Mutating a minibinder against a Brevundimonas head-tail adaptor protein

Target sequence: MMSFAGRVARMQDAVFQTLGEDADWAGFPDPVRVRYREFDAVEGFGGSQVLVADRVIMVRRSEIQSPVDGDLVVLVASGRRFRVTGDPKIDRKGRWVCVVAEE

Starting minibinder, 75 residues: SREEEARRAIREARDFLEELKELFRKRPSEQVIEFLREVRDEFRRRSAEVLGPLPEELDRLDREMDETLRRMEAQ

The two are predicted to dock like this:
Amino acid sequence: MMSFAGRVARMQDAVFQTLGEDADWAGFPDPVRVRYREFDAVEGFGGSQVLVADRVIMVRRSEIQSPVDGDLVVLVASGRRFRVTGDPKIDRKGRWVCVVAEE
Amino acid sequence: SREEEARRAIREARDFLEELKELFRKRPSEQVIEFLREVRDEFRRRSAEVLGPLPEELDRLDREMDETLRRMEAQ
């Protein structure tokens, strides 16, 4: 019988195939499936607060083993280009959560 | 702390729930229904270990998962 962790991984495969999109990652030869999300964040500048969007790209660890700061990610359908910023974090679902900046 | 663990359990279960609702909407399947049952059962096990200040939030999420399962099963 498959463990809960194994069932989570199988479900994430279905999620990324159904709900994700193709991206070219850091010169890897084949596209990988990613999920792109935007979140609002508040930043302070000179004593005032400015609303800026946080952008993340998620990818399964099985597809990208070690994403790093500076990796280029290009969404295939739109051509939008992003750079990974900071240190990616792995979550409970076995996916990398990468904060990105659009170029 | 126990409050931190409870909030983490809620966030994780809600994250699974919302993602599975999205997946089921696009591609209904018994596999999704079975997995949501497993998420609910795991959430219940973690909730039983937590005697914290969040019982209303835990109960609300538990009911939402049950209602979601009921709707999925009716399809």

The site on the head-tail adaptor protein combined a largely nonpolar helical surface (F4, V8, M11, V15, T18, L19) with basic residues on a helix (R7), on strands (R35, R95) and in a loop (R92, K93). The binder met it with helices 1 and 2. All structures and outcomes here were computed, and real binding may differ. Each mutant was made from, and compared with, the best design up to that point, called the reference.

Mutant 1. F16H, in binder helix 1, gave a better predicted binder and became the reference. Histidine lay against target V8 and K93 just as phenylalanine had, and binder V39 gained a contact with target F4. A smaller, more polar ring may suit a spot between a nonpolar and a charged residue, though the local contacts did not show why.

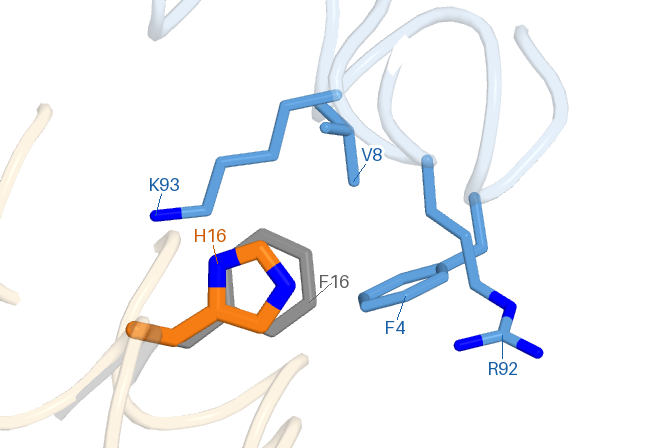
F16H with target F4, V8, R92 and K93, showing the old side chain in gray, the new one in orange and target residues in blue. These views use one predicted model apiece and draw its polar contacts as dashes; the text counts only contacts that most of the models share.

Mutant 2. With E22K, in helix 1, predicted affinity decreased sharply. Binder E22 had rested on target L19 and formed salt bridges with target R35 and R37, whereas the mutant could not be placed reliably. A lysine facing those arginines probably turned attraction into repulsion.

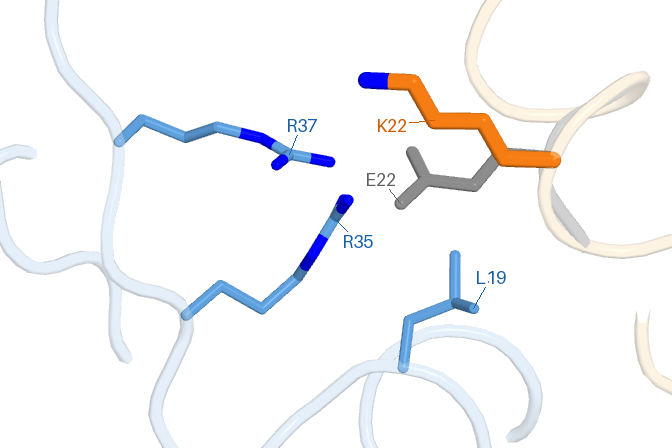
E22K overlaid on the reference pose, with target L19, R35 and R37.

Mutant 3. E22R/K26V, both in helix 1, was a poorer predicted binder. Arginine kept the contact with target L19 but brought a positive charge close to target R35 and R37. Valine touched target T18 as well as L19, the lysine's partner. The charge reversal was the likelier cause, although the mutations were not separated.

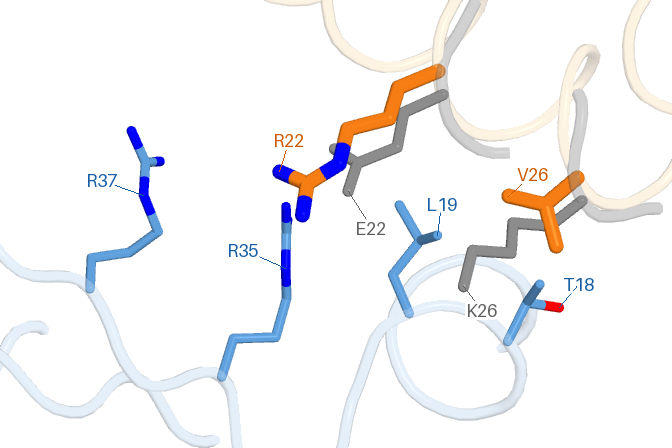
E22R/K26V with target T18, L19, R35 and R37.

Mutant 4. E12K/F35L, spanning both helices, was a much poorer predicted binder. Binder E12 had paired with target R92, and binder F35 had covered target F4, R7, V8 and M11. No dependable pose emerged, so the reversed charge, the loss of the aromatic ring or both could have been responsible.

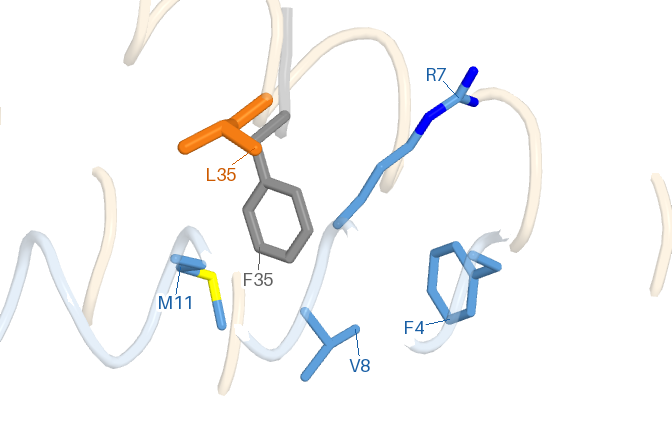
F35L with target F4, R7, V8 and M11.

Mutant 5. D15W/E38Q, in helices 1 and 2, decreased predicted affinity. Tryptophan lay along target D91, R92 and K93 in place of the aspartate's salt bridge to K93. Glutamine still touched target R7 but lost the glutamate's salt bridge to it and its contact with target F4. Added packing, including binder K26 on target T18, apparently did not make up for the lost charges.

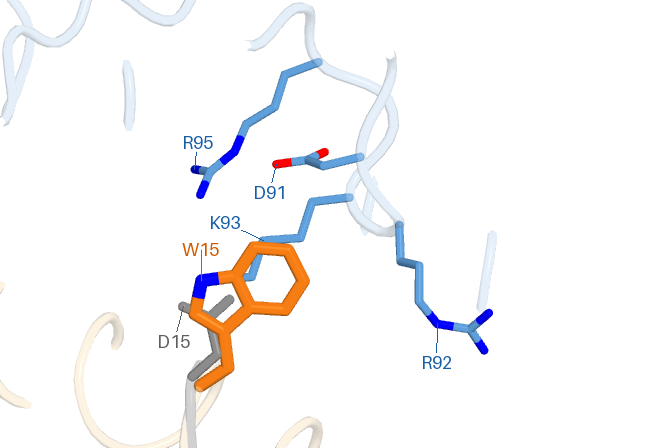
D15W with target D91, R92, K93 and R95.

Mutant 6. R27K/E34Q increased predicted affinity, and both mutations were carried into the new reference. Binder position 27, in a loop, only grazed target T18 before and after, and position 34, in helix 2, had no consistent partner. Elsewhere, binder K26 reached target T18 and binder F35 shifted from target F4 toward R10 and A14, while binder L20 and Q31 left target M11. The benefit may have been indirect and could not be assigned to either mutation.

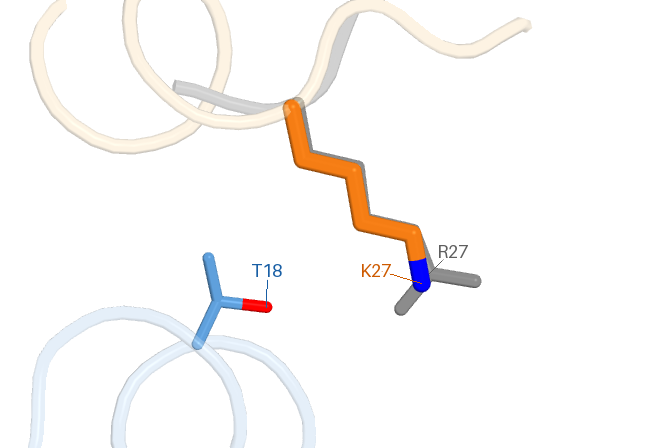
R27K with target T18.

Mutant 7. H16Q made a poorer predicted binder. Where histidine had sat against target V8 and K93, glutamine only brushed them and target F4. Binder R8 also came near the like-charged target R92. A flexible amide seemed to fill this spot less well than a flat ring.

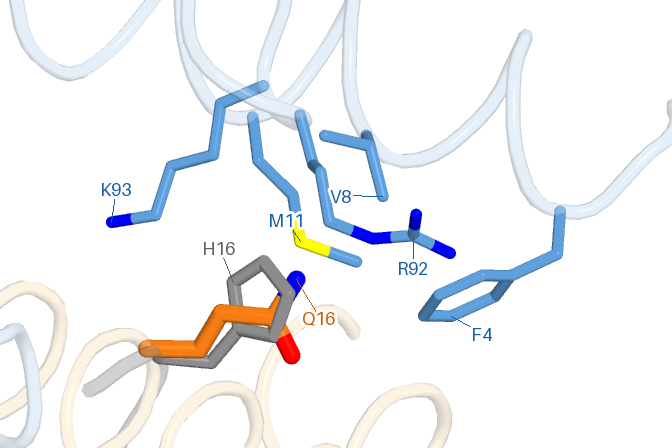
H16Q with target F4, V8, M11, R92 and K93.

Mutant 8. H16E caused a large decrease in predicted affinity. Glutamate gave up the histidine's contacts with target V8 and K93 for a salt bridge to target R7 and a contact with M11. Binder L20 regained target M11, but binder V39 lost it and binder E42 lost target F4. The new ion pair apparently came at the cost of the surrounding packing.

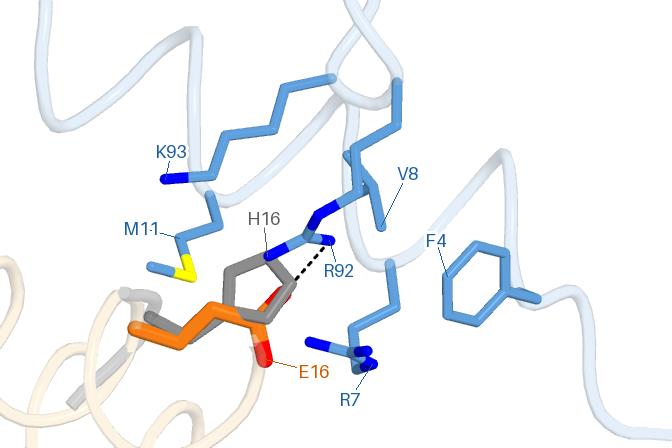
H16E with target F4, R7, V8, M11, R92 and K93.

Mutant 9. P53G, in a binder loop, was a better predicted binder and replaced the reference. Neither residue contacted the target consistently, so the interface offered no explanation. Glycine allows more backbone freedom than proline and may have eased the loop.

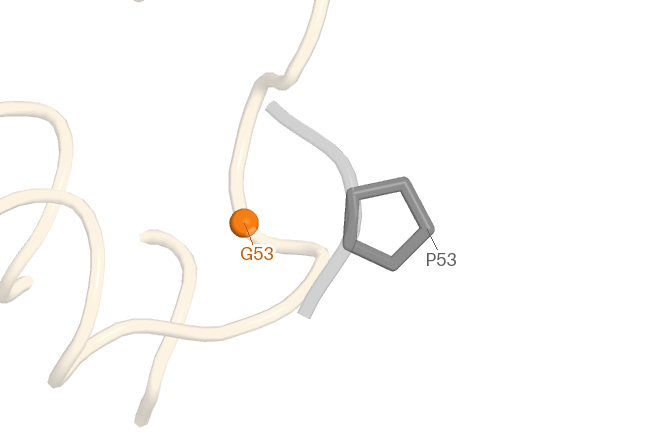
P53G with the earlier binder overlaid on the new pose and no target residue near enough to draw.

Mutant 10. For H16Y/E19Q, both in helix 1, predicted affinity fell steeply. Tyrosine kept the histidine's contacts and added target F4 and M11. Binder E19 had hydrogen-bonded to target Q12, rested on V15 and formed salt bridges with R35, K93 and R95, of which glutamine retained only the hydrogen bond. Losing that charge was a plausible cause, but tyrosine was not tested alone.

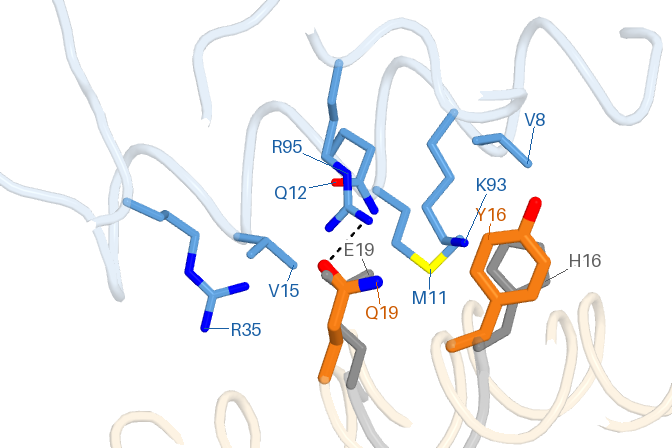
H16Y/E19Q with target V8, M11, Q12, V15, R35, K93 and R95.

Mutant 11. E19A was a far poorer predicted binder. Alanine lost the glutamate's hydrogen bond and salt bridges and scarcely reached target V15 and L19. As in mutant 10, binder L23 came off target V15, and binder D15 picked up target R95 without rescuing the design. This single mutation pointed to E19 as an anchor in the target's basic cluster.

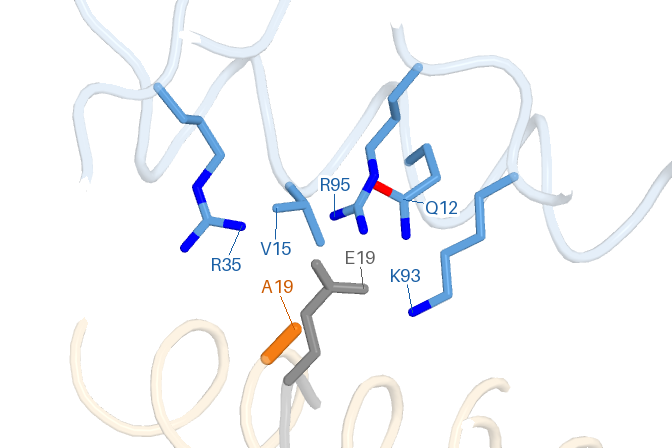
E19A with target Q12, V15, R35, K93 and R95.

Mutant 12. Predicted affinity decreased greatly with Q31F, in helix 2. Glutamine had only skimmed target A14, while phenylalanine pressed against target R10 and M11. Binder F35 moved from target R10 to F4, and binder L23 lost target A14 and V15. Although binder L20 gained target M11 and binder D15 gained target R95, the bulky ring seemed to unseat a better arrangement.

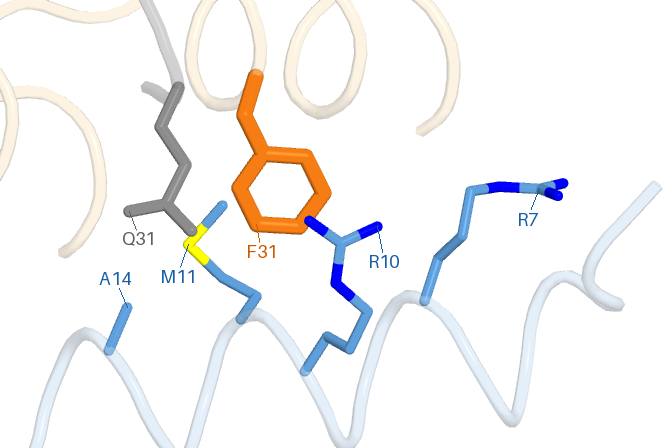
Q31F with target R7, R10, M11 and A14.

Mutant 13. E19H gave a much poorer predicted binder. The glutamate's network with target Q12, R35, K93 and R95 gave way to no reliable pose at all. Histidine, mostly neutral, presumably could not stand in for a carboxylate, in keeping with the glutamine and alanine mutants.

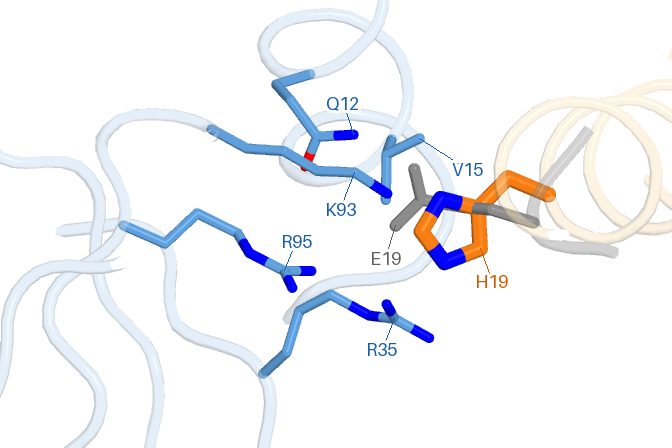
E19H with target Q12, V15, R35, K93 and R95.

Mutant 14. E38R, in helix 2, lowered predicted affinity. Arginine touched target F4 and R7, but the glutamate's salt bridge with R7 became a meeting of like charges. Binder F35 and L23 both lost target A14, and the packing drifted back toward its state before mutant 6. Together with mutant 5, this suggested that an acid suited the position.

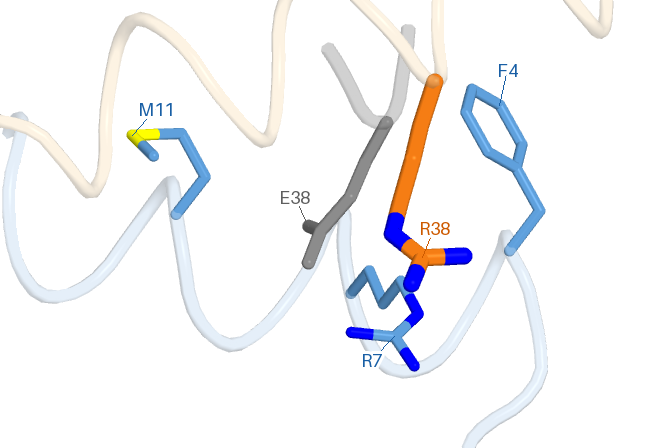
E38R with target F4, R7 and M11.

Mutant 15. E22R/F35N was a far poorer predicted binder. Binder E22 had engaged target L19 and R35, and binder F35 had lain across target R10, M11 and A14, but the mutant found no trustworthy pose. E22R had done less harm in mutant 3, hinting that a small polar residue at binder position 35 added to the loss, though the other mutations present differed.

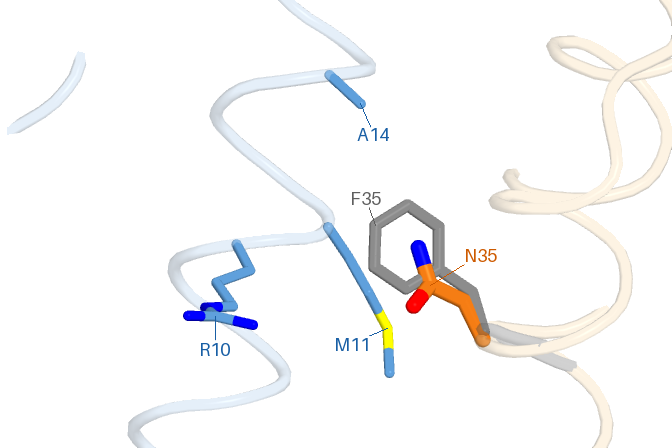
F35N overlaid on the reference pose, with target R10, M11 and A14.

Mutant 16. E22F decreased predicted affinity sharply. The glutamate had touched target L19 and paired with target R35, and with phenylalanine the pose was uncertain. Since a neutral ring also fared badly, the acid probably contributed attraction of its own, beyond avoiding repulsion.

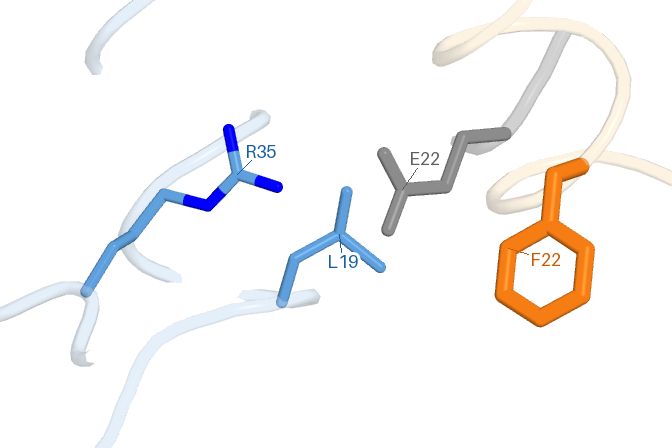
E22F overlaid on the reference pose, with target L19 and R35.

The best design overall was mutant 9, carrying F16H/R27K/E34Q/P53G. It was a far better predicted binder than the start, with a confidently modelled interface.

Final sequence: SREEEARRAIREARDHLEELKELFRKKPSEQVIQFLREVRDEFRRRSAEVLGGLPEELDRLDREMDETLRRMEAQ

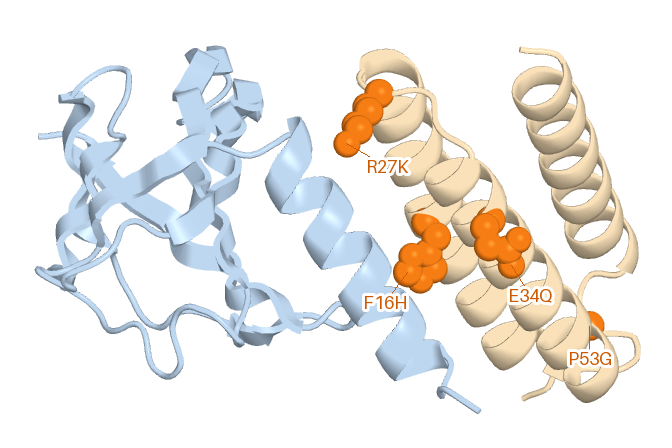
The final complex, with the target in pale blue, the binder in pale orange and side chains that differ from the start as orange spheres.

For this target, the predictions favored acids facing the basic residues. The clearest cases were binder E19, against target R35, K93 and R95, and binder E22, against target R35, followed by binder E38 against target R7. Binder E12 and D15 paired with target R92 and K93, but were changed only in double mutants.

On the target's helical surface, the predictions favored histidine at binder position 16, over target V8 and K93. Binder L23, K26, F35 and V39 supplied further packing, and the aromatic F35 looked worth keeping, although it was never mutated alone. The changes to avoid were neutralizing or reversing the key acids, glutamine or glutamate at binder position 16, and a bulky ring at binder position 31. Extra contacts did not by themselves raise predicted affinity, while some gains came from positions with little or no contact with the target.